# Side-chain changes in a nanobody against ribonuclease P protein

The starting design was a 125-residue nanobody, modelled against the protein component of ribonuclease P from Hyphomicrobiales. Its loops lay across the target's strands and neighbouring helices.

Target sequence: MRRLKKRAQFLRAARGTRVARRGFVLQAVAVADPAPGVGYTVTKKVGNAPQRNRIKRRLREAVRACAGGFSGNHDYVLIGRRESLEQPFEALTGDLAKALGRIHGQPGGQGKQPARQRQAALRRSGDDV

Starting nanobody: QLQLQESGPGLVKPSETLSLTCTVSGGSIDLDFYTWGWIRQPPGKGLEWIGHIGFLGVTNYNPSLENRVTISVDTSKNQFSLKLSSVTAADTAVYYCARVEGYYDGGPDVDIDYRGQGTLVTVSS

Co-folded model of the target and the binder:
């Protein structure tokens, strides 16, 4: 997988699909590059430098464990949350696999349901019509 | 406990700019992990997504409104805002500010966890 390093790549991913989990936020956007790209961000408010580095390492390890869920022609950004320091690694990888499934509509991941459910949910709260 | 409250004029003249502020209390505006946005409900119609602002200050707007919409944030005041220019009677609605928790696909389908009470804005001469 390609490593994302340029700010423009992170900005573009921020316009894409987003799934939040306990230990991270996963962003994904379609791109022209045939190889999948992955970037990592852990902001200073999450912790000190050793804590942020540990979060990044744990997220990179989780990405490696879930490599098959990452699609070509996509850039992904993982925004690390403090809770990923304490999560069991199996929970972190399980959350990542489910997040990838939700984005790509994988079997067992709700298919195309997230977009339809979100529109239906927004229209359900649309008893405000 | 997080609370969102809309404020702004309830009456706006046609062709002018609708301007609303959402004040957040009981928590901070965190653009890193949440997105913050606006929805509206015209009389007798369903909810319509206006747009939101999130990570790195990136905005996503409803394509039907994007030429007239600006969403901005002031984290020092713990507020975010909506400006909708060149309003017409079709822009009369109850406007809500919201925090998006989990999922969105870059479009109008969002997963809201906190929403304000709403404020009616009437566009009229």
């Amino acid at each position: 997988m390609r490593r994302l390093k340029k700010r423009a790549q992170f900005l573009r991913a921020a316009r894409g699909t987003r799934v939040a989990r306990r230990g991270f936020v996963l962003q994904a956007v379609a791109v022209a590059d045939p190889a999948p790209g992955v970037g990592y961000t852990v902001t200073k408010k999450v912790g000190n430098a050793p804590q942020r580095n540990r979060i990044k390492r744990r997220l990179r390890e989780a990405v490696r464990a879930c490599a098959g869920g990452f699609s070509g022609n996509h850039d992904y950004v993982l925004i690390g949350r403090r809770e990923s320091l304490e999560q069991p690694f199996e929970a972190l990888t399980g959350d990542l696999a489910k997040a990838l499934g939700r984005i790509h509509g994988q079997p067992g991941g709700q298919g195309k349901q997230p977009a339809r459910q979100r529109q239906a949910a927004l229209r359900r709260s649309g008893d405000d019509v | 406990q997080l609370q969102l409250q809309e404020s702004g004029p309830g009456l706006v003249k046609p062709s002018e700019t609708l301007s609303l502020t959402c004040t957040v209390s009981g928590g901070s505006i965190d653009l890193d992990f949440y997105t913050w946005g606006w929805i509206r409900q015209p009389p007798g119609k369903g909810l319509e997504w206006i747009g939101h602002i999130g990570f790195l200050g990136v905005t996503n707007y409803n394509p039907s409104l994007e030429n007239r919409v600006t969403i901005s944030v002031d984290t020092s005041k713990n507020q975010f805002s909506l400006k909708l220019s060149s309003v017409t009677a079709a822009d009369t609605a109850v406007y809500y500010c919201a925090r998006v928790e989990g999922y969105y696909d870059g479009g109008p389908d969002v997963d809201i966890d906190y929403r304000g009470q709403g404020t009616l804005v009437t566009v009229s001469s």

In CDR1, D30 and D32 formed salt bridges with target K45, while F33 nestled among target V25, V46, I79, G80 and R81. In CDR2, F55 rested on target T41 and I79, L56 on F10 and L11, and V58 on A14 and R15. CDR3 met the target at T17 and R18.

All structures here were predicted, and the binding outcomes were computed from them rather than measured. Numbering is sequential along each chain, not by an antibody scheme. Each variant was built on and compared with the best design so far, the incumbent.

1. We begin in CDR3 with D105->E, where the aspartate only grazed target G16 and T17. With this change, the binder was expected to bind less tightly, and the incumbent stayed. The variant could not be placed reliably, but a longer acidic side chain may have fitted poorly beside that stretch of target backbone.

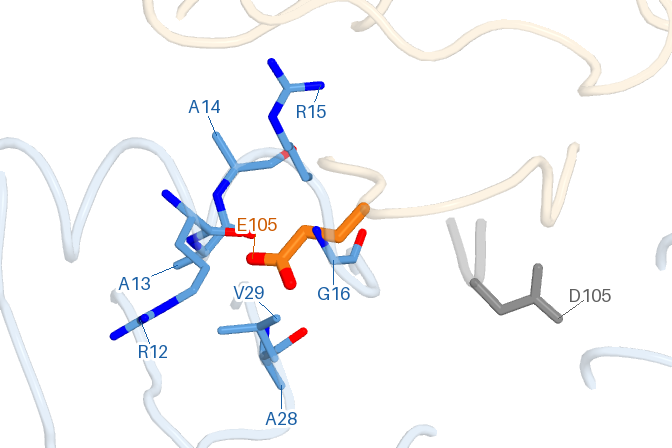
D105->E near target R15 and G16, with the old side chain gray, the new one orange and target residues blue. Dashes in these pictures mark polar contacts in a single prediction; some don't hold up in repeat predictions, and the text doesn't count them.

2. N60->D put a charge on a CDR2 residue that lightly brushed target A14 and R15. Once it was made, the predicted interaction was undermined, so the asparagine stayed. No dependable pose emerged to explain why; having an arginine nearby was apparently not enough to make an acid useful.

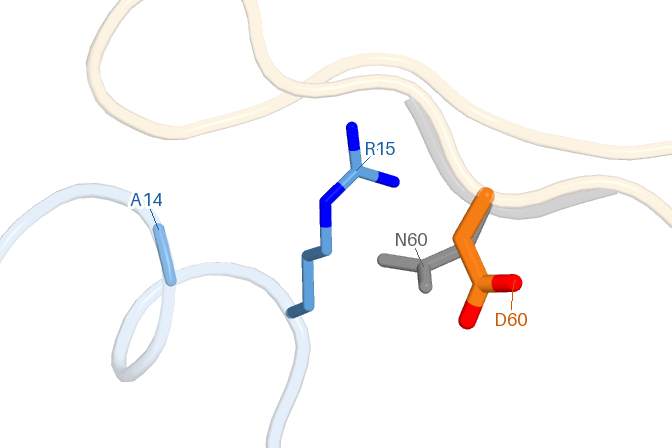
N60->D beside target A14 and R15.

3. D109->W replaced a CDR3 aspartate that skimmed P114, A115 and R116 in the target's tail. Predicted binding went down, and the change was dropped. The model gave no clear placement, leaving it a guess that the bulky ring was hard to accommodate.

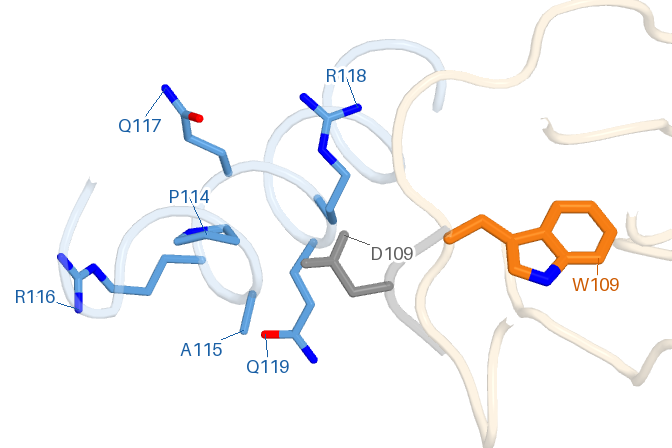
D109->W alongside target P114 through Q119.

4. Y104->T exchanged a CDR3 tyrosine that made only glancing contact with target T17. The variant was predicted to be affinity-enhancing and became the incumbent. Threonine touched T17 just as lightly, while the pose shifted and binder D32 stopped packing against target T43. These contacts did not explain the gain.

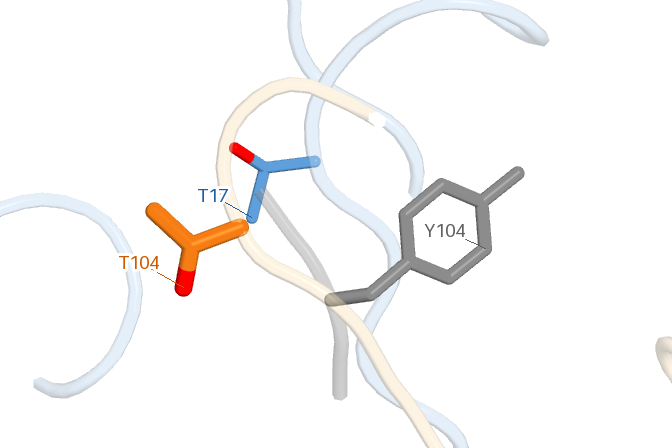
Y104->T next to target T17.

5. Next came T35->D, F55->L, N60->T and G106->T together. T35 had hydrogen-bonded to target R18, F55 had covered target A14, T41 and I79, and N60 had brushed A14 and R15. The backbone of G106 had bonded to that of target R15 and G16. In a word, the prediction was worse, and by a wide margin, so none was kept. There was no reliable pose. Reduced hydrophobic packing or disturbed hydrogen bonds could have contributed, but no single change could be blamed.

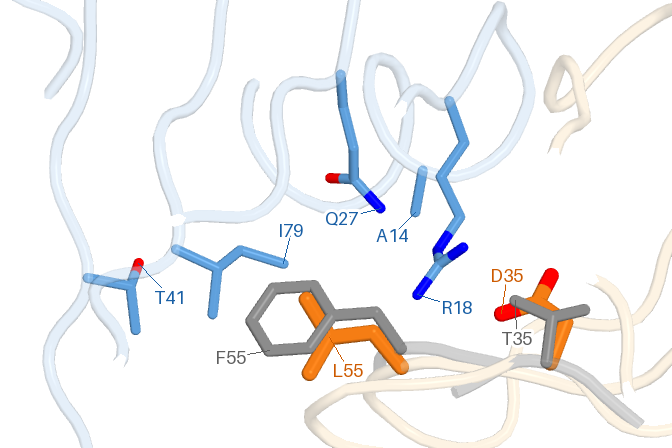
F55->L and T35->D with target A14, R18, T41 and I79.

6. T35->L, G106->Y and D109->K altered the same partners of target R18, R15 and G16, plus an aspartate that now had no steady contact. With these changes, the binder was expected to bind far more tightly, and all were carried forward. In a shifted pose, L35 lay against target R18, Y106 reached target I103, H104 and G105, and K109 found no lasting partner. Binder Y103 lost its packing on target T17. The new packing may have outweighed the lost hydrogen bonds, since even arginine offers a nonpolar stem, but the credit belonged to the set.

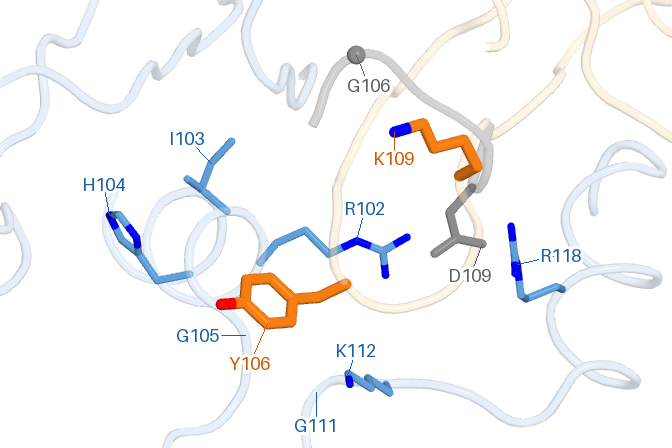
G106->Y and D109->K with target I103, H104, G105 and R118.

7. D105->A trimmed the CDR3 aspartate, then in faint contact with target T17, to a methyl side chain. Once this was done, the modelled interaction was strengthened, giving a new incumbent. Alanine settled against target G16 and made a backbone hydrogen bond to T17. As the pose moved, framework I39 and W49 met target L122, while binder Y106 lost its packing. A small, uncharged residue probably let the loop approach the strand more closely, consistent with the earlier glutamate result.

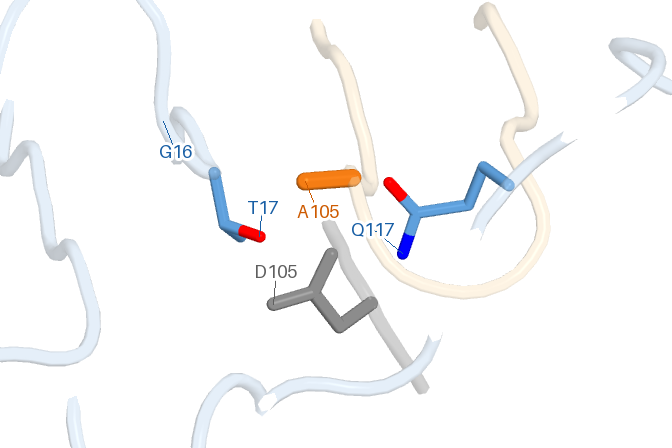
D105->A near target G16, T17 and Q117.

8. This variant combined F33->Q, Y103->W, T104->V and A105->D. F33 had packed against target V46, I79, G80 and R81. Y103 and A105 had both rested on target G16, with backbone bonds to R18 and T17 respectively, and T104 had grazed T17. Computed binding went down sharply, and the incumbent stood. Q33 made hydrogen bonds to target G80 and R81 in place of packing, W103 kept only the backbone pairing, and V104 packed against target T17 and V19. D105 had no stable contact, and binder D32 lost its packing on target K45. Losing the phenyl ring plausibly hurt, as did undoing the alanine, though their effects were not separated.

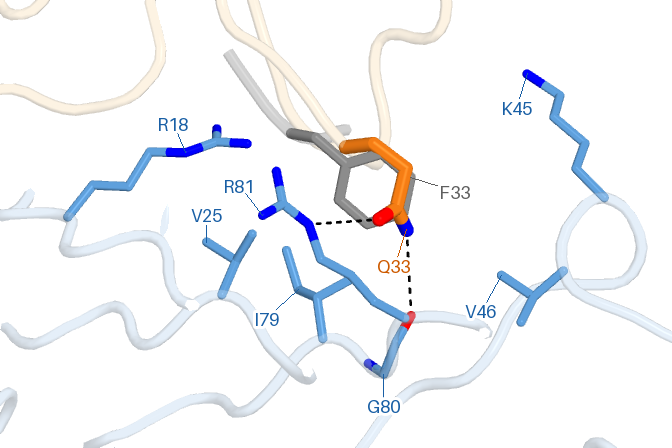
F33->Q among target R18, V46, I79, G80 and R81.

9. D32->N swapped an acid for its amide in CDR1. The aspartate had hydrogen-bonded to target R18 and T43, packed against T43 and K45, and formed a salt bridge with K45. The variant was predicted to be strongly affinity-lowering and was set aside. Asparagine held on only to T43, and in the altered pose binder D30 also lost its bridge to K45, while W49 left target L122. With the shape so nearly conserved, the missing charge was the likely cause.

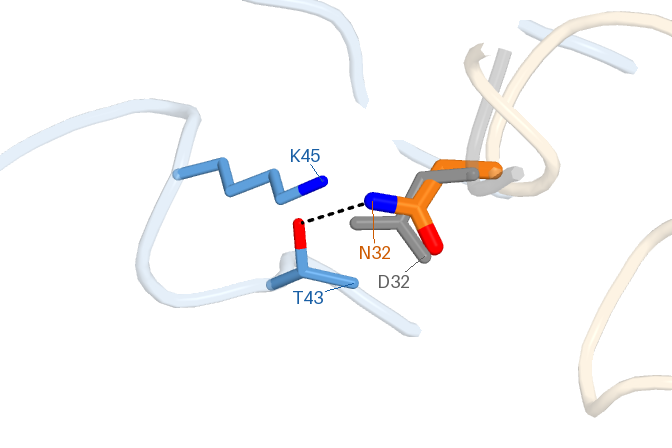
D32->N beside target T43 and K45.

10. D32->Q, F55->L and Y103->D involved all three loops: the bridge to target K45, the ring over target A14, T41 and I79, and the tyrosine that lay on G16 and paired with the R18 backbone. The prediction, in short, was much worse, and nothing was retained. No trustworthy pose was found. The lost charge at position 32 was a reasonable suspect, though removing either aromatic ring could have added to the damage.

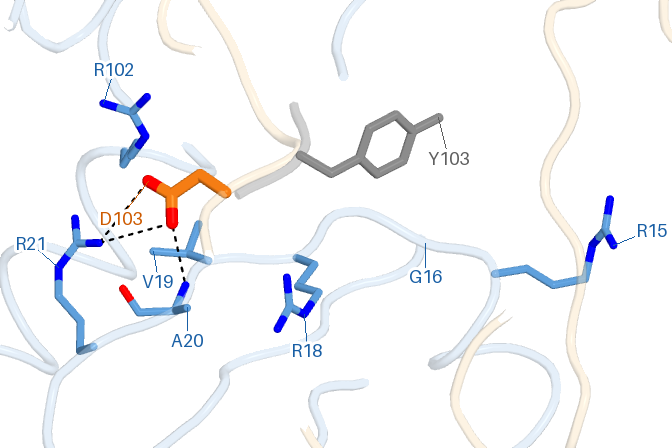
Y103->D near target G16, R18 and V19.

11. A105->E placed a long acid where alanine had sat against target G16 and bonded to T17. With it, the binder was expected to bind far less tightly, so alanine remained. Glutamate kept the backbone bond but lost the G16 packing, and binder W49 slipped off target L122. This again suggested a site suited to a small, neutral side chain.

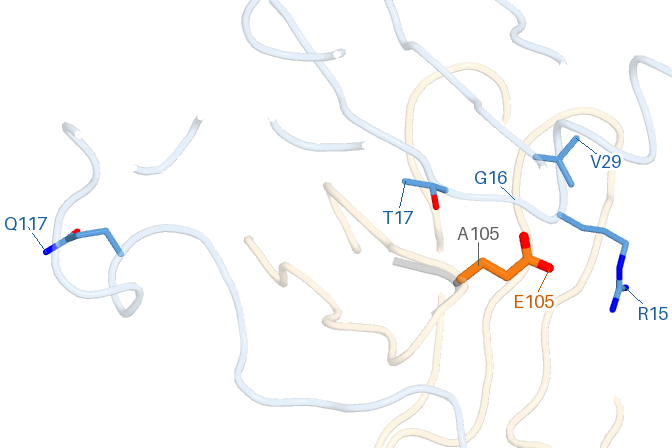
A105->E with target R15, G16 and T17.

12. T104->F, Y106->G, D111->E and D113->N all fell in CDR3. T104 had skimmed target T17, D111 had formed a salt bridge with target R102, and the other two had no consistent partners. Once these were made, the predicted interaction was strengthened, and the variant became the incumbent. F104 packed against target T17, V19 and R102. E111 kept the bridge, although close to the like charge of target D128; N113 brushed target R124 and S125, and G106 stayed free. The framework's contacts with target L122 disappeared as the pose shifted. The broader packing of F104 may have helped, but it was not tested alone.

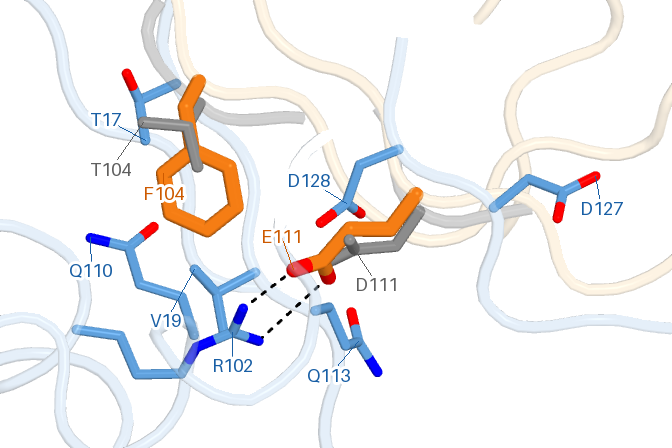
D111->E and T104->F with target T17, V19, R102 and D128.

13. Y34->K replaced a CDR1 tyrosine that hydrogen-bonded to target R81. Modelled binding fell steeply, and the tyrosine was kept. Lysine lost that bond and put a positive charge near R81, while binder F55 lost contact with target A14. Repulsion in place of a hydrogen bond was the probable reason.

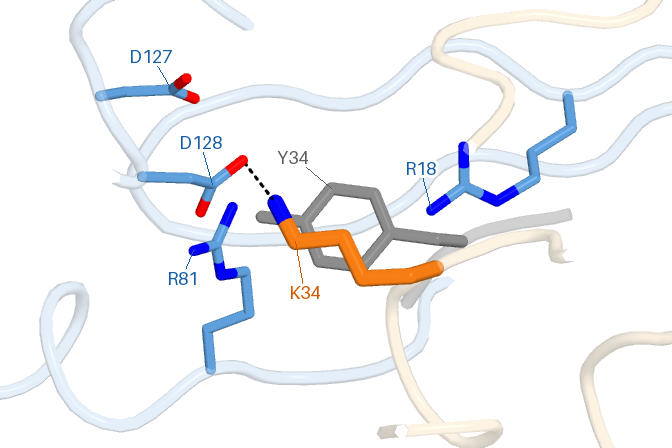
Y34->K near target R18 and R81.

14. F33->L, Y34->T, L56->T and E101->D each shortened a side chain. F33 had filled the patch around target V46 and I79, Y34 had bonded to target R81, L56 had leaned on target F10 and L11, and E101 had just reached R18 and A20. The variant was predicted to be severely affinity-lowering and was discarded. It could not be positioned with confidence; perhaps too much packing was removed at once.

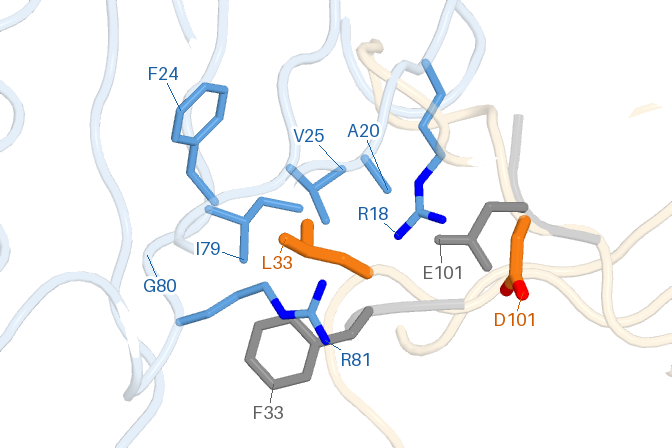
F33->L and E101->D with target R18, A20, I79 and R81.

15. D32->A removed the carboxylate from the residue engaging target R18, T43 and K45. If I had to sum up the prediction, it would be far worse, and the incumbent held. Alanine made only faint contacts, binder F33 lost target K45, and F55 lost A14. New packing of binder A105 on target G16 and K109 on R118 did not compensate. As with asparagine, the missing salt bridge was the likeliest explanation.

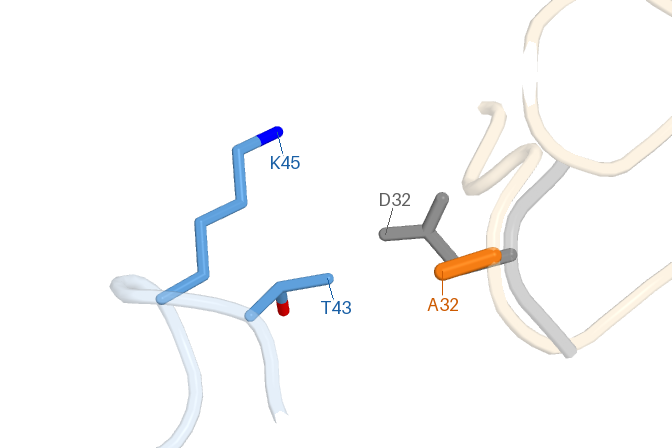
D32->A beside target T43 and K45.

The best design overall was variant 12, with a confidently modelled interface and far better predicted binding than the start. Its net changes were T35->L, Y104->F, D105->A, D109->K, D111->E and D113->N.

Final nanobody: QLQLQESGPGLVKPSETLSLTCTVSGGSIDLDFYLWGWIRQPPGKGLEWIGHIGFLGVTNYNPSLENRVTISVDTSKNQFSLKLSSVTAADTAVYYCARVEGYFAGGPKVEINYRGQGTLVTVSS

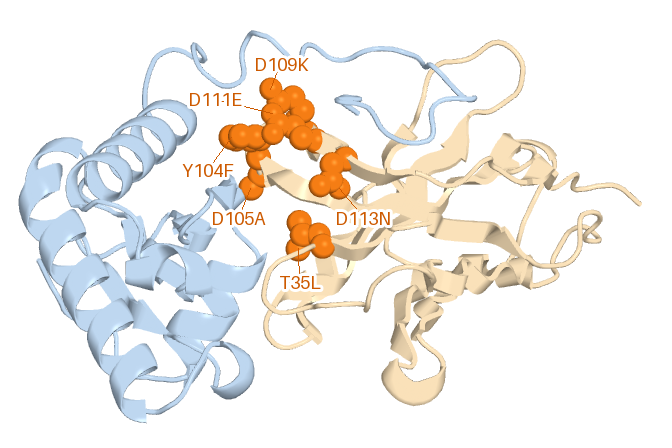
The final complex, with the target pale blue, the binder pale orange and side chains that differ from the start as orange spheres.

So what does this target want? In CDR1, the predictions favored aspartate at 32, working with D30 against target K45, and tyrosine at 34 to hydrogen-bond with target R81. Hydrophobic F33, L35, F55 and L56 carried much of the packing, although they were changed only in groups. In CDR3, the predictions favored a close fit along target G16 to V19, with backbone pairing from Y103, a small neutral residue at 105 and, as part of a set, phenylalanine at 104. An acid at 111 paired with target R102, while binder V110 and I112 bonded to the backbone of the target's tail.

The predictions argued against neutralizing position 32, placing lysine at 34, putting acids at 60 or 105, or using tryptophan at 109. Even on this arginine-rich target, negative charge appeared to help only where it met a specific partner.